# Antibody Fv mutants against a bacterial nucleotidyltransferase

The surface this antibody Fv covers on its target, a bacterial nucleotidyltransferase, is mostly one helix, with aromatic residues at either end and acidic side chains along and beside it. All structures and binding effects described here were predicted by computation, not measured.

Target sequence: MDQESVRDIVRRFARALRDRGIEPERMVLYGSQARGDATEASDIDVLVVSPGFAGKSYWERIDVLSEAIYAVYAPLEAVAMTPEEWRTNDSLLGDCIREGETVLEV

Starting Fv: VH: EVQLVESGAEVKKPGASVKVSCKASGYTFTYSGITWVRQAPGQGLEWMGWIPTNRGDTNYAQRLQGRVTMTTDTSTSTAYMELRSLRSDDTAVYYCARAHLLSLSGRLSFFDPWGQGTLVTVSS VL: DIQMTQSPSSLSASVGDRVTITCRASQSISNYLNWYQQKPGKAPKLLISAAIYLNSGVPSRFSGSGSGTDFTLTISSLQPDDFATYYCQQSFNAPVTFGQGTKLEIK

The two are predicted to dock like this:
Amino acid sequence: MDQESVRDIVRRFARALRDRGIEPERMVLYGSQARGDATEASDIDVLVVSPGFAGKSYWERIDVLSEAIYAVYAPLEAVAMTPEEWRTNDSLLGDCIREGETVLEV
Amino acid sequence: EVQLVESGAEVKKPGASVKVSCKASGYTFTYSGITWVRQAPGQGLEWMGWIPTNRGDTNYAQRLQGRVTMTTDTSTSTAYMELRSLRSDDTAVYYCARAHLLSLSGRLSFFDPWGQGTLVTVSS
Amino acid sequence: DIQMTQSPSSLSASVGDRVTITCRASQSISNYLNWYQQKPGKAPKLLISAAIYLNSGVPSRFSGSGSGTDFTLTISSLQPDDFATYYCQQSFNAPVTFGQGTKLEIK
């Protein structure tokens, strides 16, 4: 899958999230797609940062992400964070995402 | 409330086929996947495969490849699992479950809720 | 395929005991691990996702920990209702694999 197709999928995912009341503030492409070594079998790994996740449990976030992923019909894996969670994140996953490519920022 | 209701118990002879249904309610059927898991008497859980309900892209356990078919009918919110060429060691309880599939790889997949189970007995 | 090995296969414990059940993956699965409880004659019930997040309605005496290859389910004060078999399941990649189960018997 080429870079332009990946970015189109991410834009459609952002729209699907908006349709479900989640306004993305930042979206970061990471993993093999961001490094440029993705295969056709590779997932598209995306961080979504939105204040709309505030007050939502892990389970509520998974429900929203899953619905949006199914609406796009693409091999997406998504992680949800609030802006505060992203600013204070010091996890191993956060390290991987910090090496990623920001593809949407308000 | 999310519910999955499976079809009733079946008794089959070796060589026959069985088709178990799983009717979903309480959520948008096309926004989740369905997985099938079986459990032989006194044994652990064996994953059989899954189907994204908005697509026909199935993923089957290799042991069952060629003998299993999973389908959906979105108009009735029903998933189906058909197992062909039955053998006595296919005797098991067959569960469907709502699968939270965040990607086609199944990453961060979990199964909640589960159907009540369908006992399939294969005997001569 | 990612193999999941649970330990122990069975154990007996008394009401009030602290119980731990372990699950080891044959390769790193990050935090992509789920725990299920199954009572005789019933469907499995999701207890924990992503190693640590308790499902709705699961008592707070249940907890999960671990990442990478080694994971633990803990019951802090065993209750009679906790008699069941427990399964771990990796959610890192297809094909989905379960641990072989841990049967917990209450004395």

Numbering is sequential along each chain. At the start, heavy CDR-H1 and CDR-H2 lay around target Tyr70, light CDR-L2 covered target Tyr58 and Trp59, and heavy CDR-H3 reached across to target Asp43 and Glu77.

## Mutant 1

With heavy Tyr31Met + Asn54Gly + Leu101Ile, computed binding went up. Heavy Met31 still packed against target Glu67, while Ile101 stayed on target Tyr70 and added a backbone hydrogen bond to Ser66. Heavy Gly54 gave up the asparagine's bond to Tyr70, but its neighbours Thr53 and Arg55 formed their own, suggesting that glycine let CDR-H2 resettle. This mutant became the current lead.

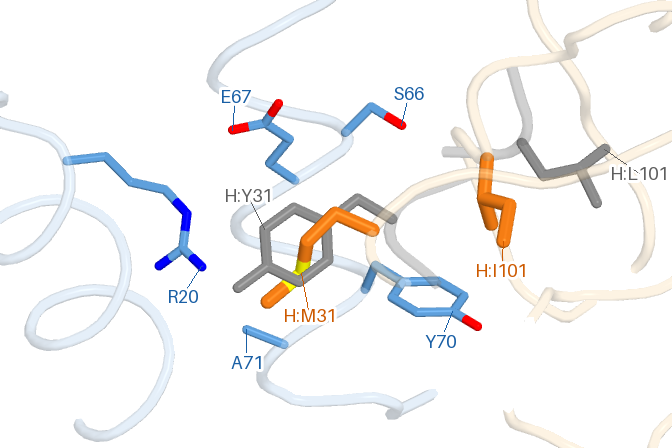
Heavy Tyr31Met and Leu101Ile near target Ser66, Glu67 and Tyr70, with old side chains gray, new ones orange and target residues blue. The close-ups each come from a single predicted structure, whose polar contacts are dashed; the text counts only contacts that most of the models share.

## Mutant 2

Heavy Ile101Tyr + light Tyr53Asp sent computed binding sharply down. Heavy Ile101 had rested on target Tyr70, and light Tyr53 on target Tyr58 and Trp59. The mutant could not be placed reliably, so crowding at the first site and a charge against rings at the second are only possible causes.

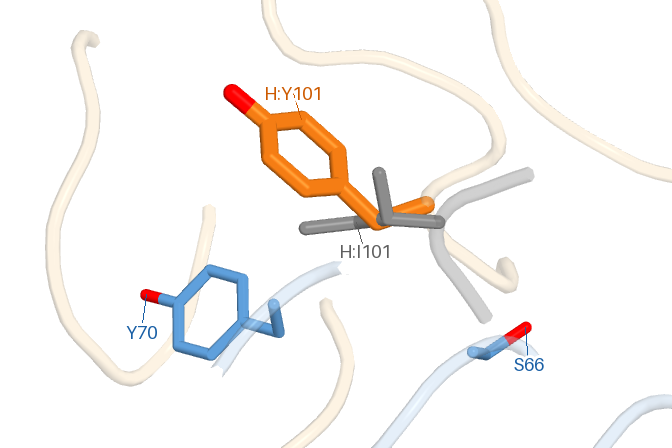
Heavy Ile101Tyr beside target Ser66 and Tyr70.

## Mutant 3

Computed binding fell steeply with heavy Met31Tyr + Pro52Asp + Phe110Trp. No dependable binding geometry emerged. Aspartate may have been a poor replacement for heavy Pro52 against target Tyr70 and Tyr73, or tryptophan too large where heavy Phe110 met target Tyr58, Trp59 and Ile62.

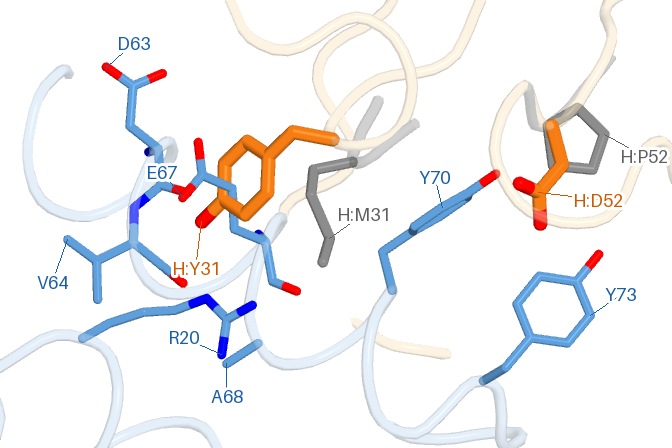
Heavy Met31Tyr and Pro52Asp, overlaid on the current lead's pose, near target Glu67, Tyr70 and Tyr73.

## Mutant 4

Heavy Arg55Lys + Asp57Asn + Ser105Tyr + light Tyr32Arg also brought computed binding far down. The original residues had hydrogen-bonded to target Tyr70, Tyr73, Asp43 and Glu77, respectively. The mutant's placement was too uncertain to show which change mattered.

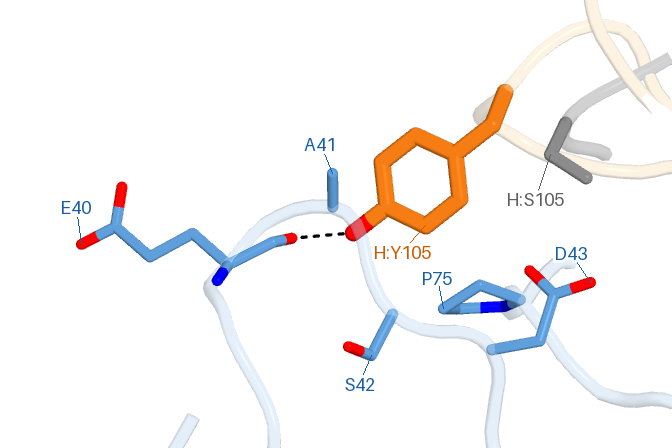
Heavy Ser105Tyr near target Asp43 and Pro75.

## Mutant 5

For heavy Met31Ile + light Asn55Met, computed binding dropped heavily. Heavy Met31 had touched target Glu67, and light Asn55 had touched target Trp59. Both replacements were hydrophobic, but without a trustworthy model of the complex the loss went unexplained.

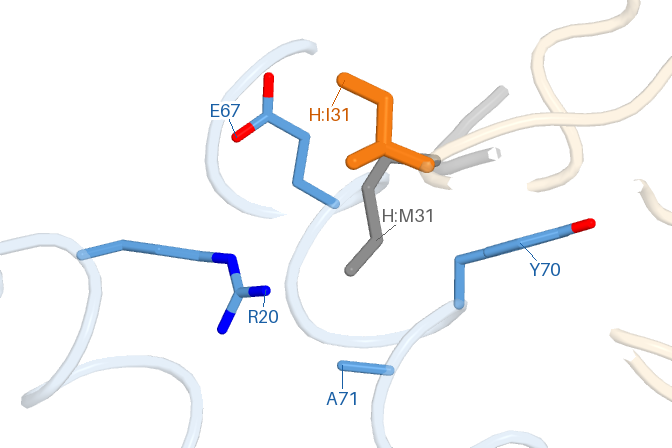
Heavy Met31Ile near target Glu67, Tyr70 and Ala71.

## Mutant 6

Heavy Pro52Lys + Thr53Ala + Arg55Tyr + His100Lys raised computed binding. The three CDR-H2 positions preserved their contacts around target Tyr70 and Tyr73, where lysine's long aliphatic stem and a tyrosine ring are both plausible packing partners. In CDR-H3, heavy Lys100 traded the histidine's packing and hydrogen bond for a salt bridge to target Asp63. That charge pair may have helped, though it was not tested alone. All four mutations entered the current lead.

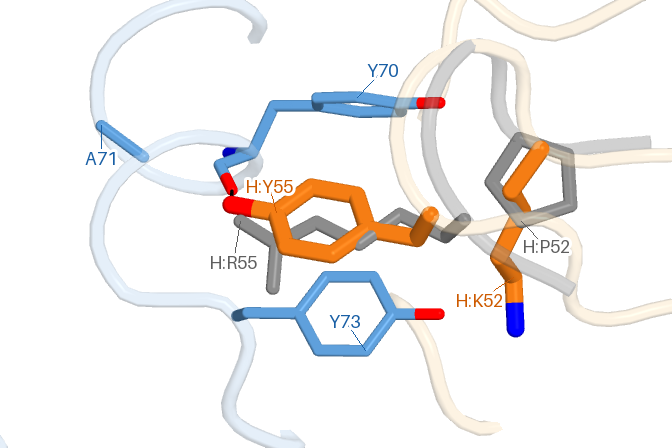
Heavy Arg55Tyr and Pro52Lys beside target Tyr70, Ala71 and Tyr73.

## Mutant 7

Computed binding went down with heavy Met31Tyr + Lys52Ser + Lys100Arg + Ile101Leu. Heavy Arg100 kept the bridge to target Asp63, and Leu101 kept the isoleucine's contacts. However, heavy Tyr31 missed target Ala71, heavy Ser52 and Tyr55 no longer packed on target Tyr70, and heavy Ser32 and Ala53 lost their backbone bonds to it. This looser hold probably outweighed new contacts, including a bond from heavy Gly33 to Tyr70.

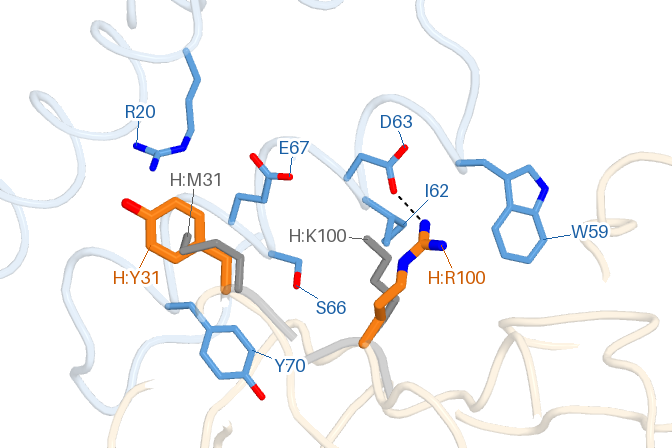
Heavy Met31Tyr and Lys100Arg near target Asp63, Glu67 and Tyr70.

## Mutant 8

Heavy Ser103Arg + Phe110Asp left computed binding about level. Where serine had hydrogen-bonded to target Asp43, heavy Arg103 formed salt bridges to Asp43, Asp45 and Glu77, displacing other CDR-H3 bonds to Asp43. Heavy Asp110 lost nearly all the phenylalanine's packing on target Trp59 and Ile62. Gains and losses may have cancelled, and neither mutation was kept.

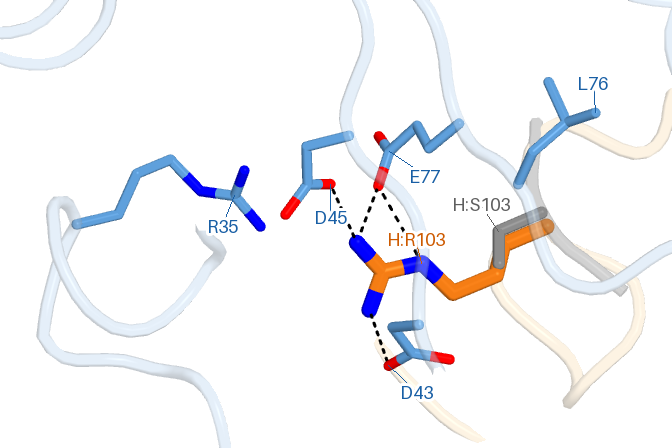
Heavy Ser103Arg near target Asp43, Asp45 and Glu77.

## Mutant 9

Heavy Leu108Gly + light Ser56Tyr moved computed binding up. Light Ser56 had made no stable contact, whereas the tyrosine packed against target Trp59, a natural partner for another ring. Heavy position 108 had no lasting contact before or after, so any effect was probably through the shape of CDR-H3. That loop gained packing from Leu102 on target Ser66 and released its bonds to Asp43. The pair joined the current lead.

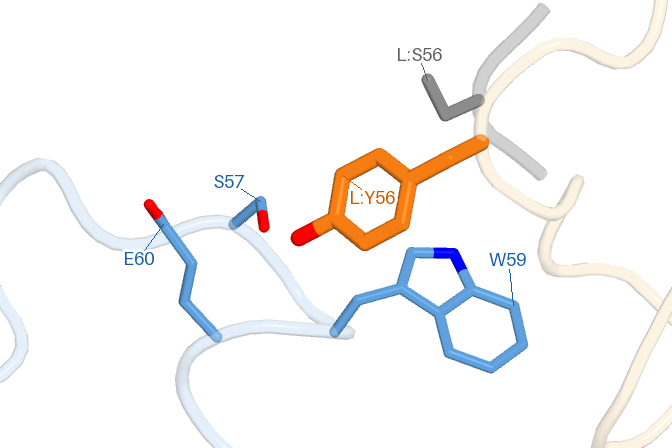
Light Ser56Tyr beside target Ser57, Trp59 and Glu60.

## Mutant 10

A large fall in computed binding followed heavy Lys52Ile + Ala53Met + Asp57Tyr. Heavy Ile52 retained target Tyr70 but lost Tyr73, Met53 lost the backbone bond to Tyr70, and Tyr57 made none of the aspartate's contacts with Tyr73. Together, these hydrophobic residues seem to have loosened CDR-H2 from both rings.

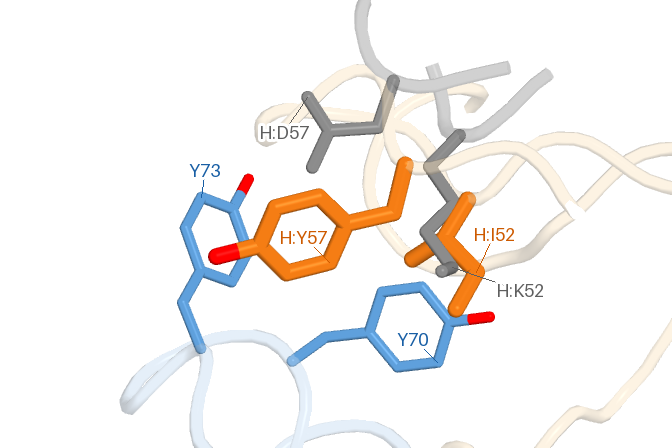
Heavy Lys52Ile and Asp57Tyr near target Tyr70 and Tyr73.

## Mutant 11

Heavy Lys100Thr + Leu104Phe + light Ser49Ile + Asn55Val lowered computed binding. Short, neutral heavy Thr100 could not bridge to target Asp63. Heavy Phe104 added contact with target Tyr70 and light Ile49 with target Tyr58, while light Val55 stayed on Trp59. Yet light Leu46 and Tyr53 left Trp59, a loss that may have compounded the missing salt bridge.

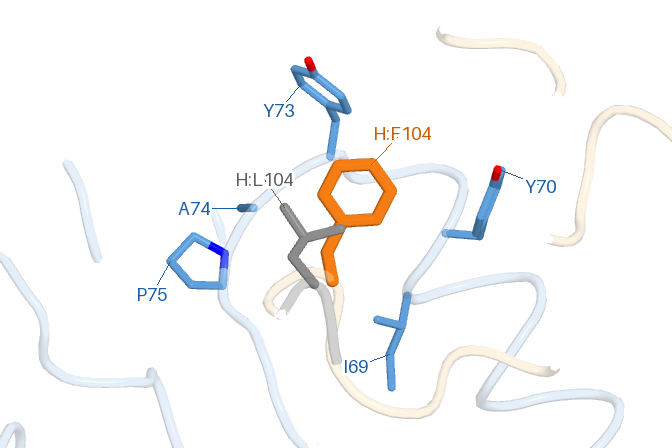
Heavy Leu104Phe near target Tyr70, Tyr73 and Ala74.

## Mutant 12

With heavy Ser103Arg + light Ser49Tyr, computed binding went far down. This time heavy Arg103 bridged only to target Glu77, and light Tyr32 lost its bond to that residue. Light Tyr49, in the framework, reached target Tyr58, but light Leu46 and Tyr53 again came off Trp59, suggesting crowding.

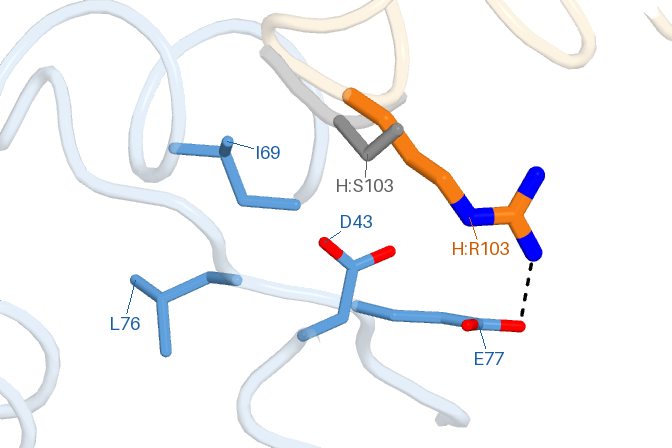
Heavy Ser103Arg near target Asp43 and Glu77.

## Mutant 13

Computed binding sank a long way with heavy Ala53Ile + Leu104Val + light Tyr53Val. Heavy Ile53 still bonded to target Tyr70, heavy Val104 still touched target Tyr73 and Ala74, and light Val53 still met target Tyr58 and Trp59. The contacts did not explain the drop, although the smaller valines may have buried less surface.

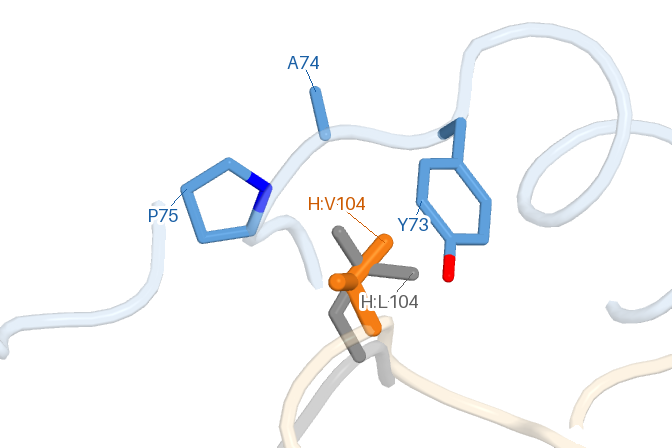
Heavy Leu104Val beside target Tyr73, Ala74 and Pro75.

## Mutant 14

Heavy Ser32Trp + Leu104Asp drove computed binding steeply down. Heavy Ser32's backbone bond to target Tyr70 disappeared, as did Ala53's, perhaps because the bulky tryptophan shifted the loops. Heavy Asp104 abandoned the leucine's nonpolar contacts with target Tyr73 and Ala74 and only grazed Asp43, a like charge.

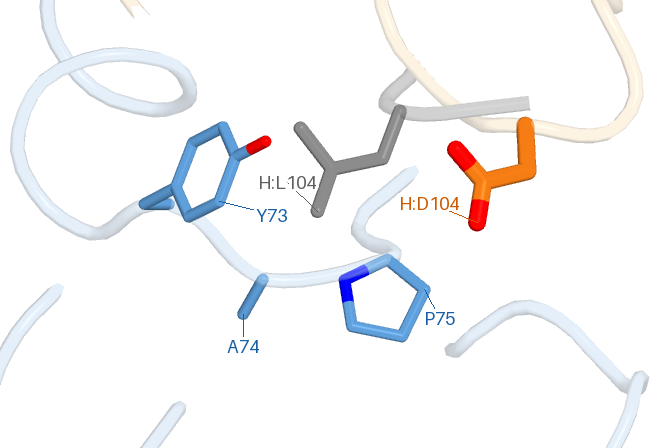
Heavy Leu104Asp near target Tyr73, Ala74 and Pro75.

## Mutant 15

Heavy Gly33Pro + Lys52Arg + Leu104Ile + light Ser49Tyr took computed binding far down. Heavy Pro33 and Ile104 gained packing on target Tyr70, but heavy Arg52 left that ring and Ser32 lost its bond to it. Light Tyr49 reached target Tyr58 while light Tyr53 again lost Trp59. The added packing apparently came at the expense of established contacts.

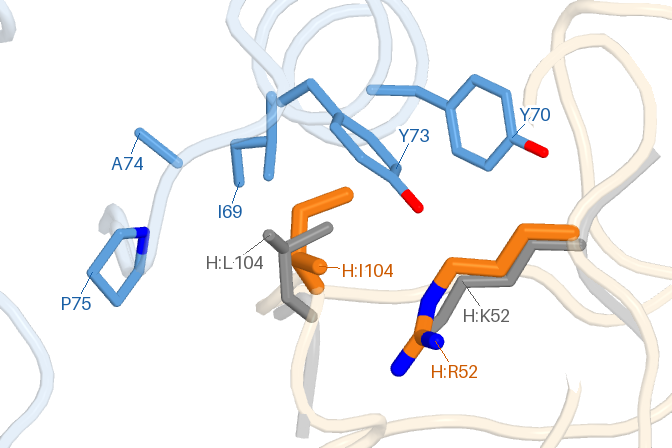
Heavy Leu104Ile and Lys52Arg near target Tyr70, Tyr73 and Ala74.

## The final design and what the target wants

Mutant 9 was the best overall, with a confidently modelled interface and computed binding far above the start. It carried heavy Tyr31Met + Pro52Lys + Thr53Ala + Asn54Gly + Arg55Tyr + His100Lys + Leu101Ile + Leu108Gly + light Ser56Tyr.

Final Fv: VH: EVQLVESGAEVKKPGASVKVSCKASGYTFTMSGITWVRQAPGQGLEWMGWIKAGYGDTNYAQRLQGRVTMTTDTSTSTAYMELRSLRSDDTAVYYCARAKILSLSGRGSFFDPWGQGTLVTVSS VL: DIQMTQSPSSLSASVGDRVTITCRASQSISNYLNWYQQKPGKAPKLLISAAIYLNYGVPSRFSGSGSGTDFTLTISSLQPDDFATYYCQQSFNAPVTFGQGTKLEIK

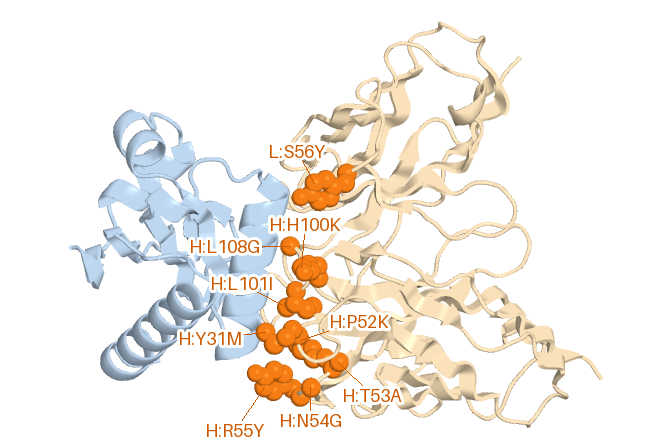
The final complex, with the target pale blue, the binder pale orange and side chains that differ from the start as orange spheres.

The predictions favor a binder that encloses both aromatic ends of the target helix, though no mutation was tested alone. Around target Tyr70 and Tyr73, they favor long or aromatic side chains for packing (heavy Met31, Lys52 and Tyr55), aliphatic Ile101 and Leu104, small Ser32 and Ala53 making backbone bonds, and Asp57 bonding to Tyr73. Target Trp59 suits a shell of rings and hydrophobic residues: heavy Phe110 and light Leu46, Tyr53 and Tyr56. Between these ends, a positive charge at heavy 100 complements target Asp63, and heavy Leu102 covers Ile62 and Ser66.

The predictions argue against enlarging light Ser49, since every such mutant cost light Tyr53 its contact with Trp59. Bulk at heavy 32 or 53 and aspartate at heavy 52, heavy 104 or light 53 appeared only in mutants with much lower computed binding. Bonds to target Asp43 seemed dispensable, and were a poor trade for contacts with Trp59 or Tyr70.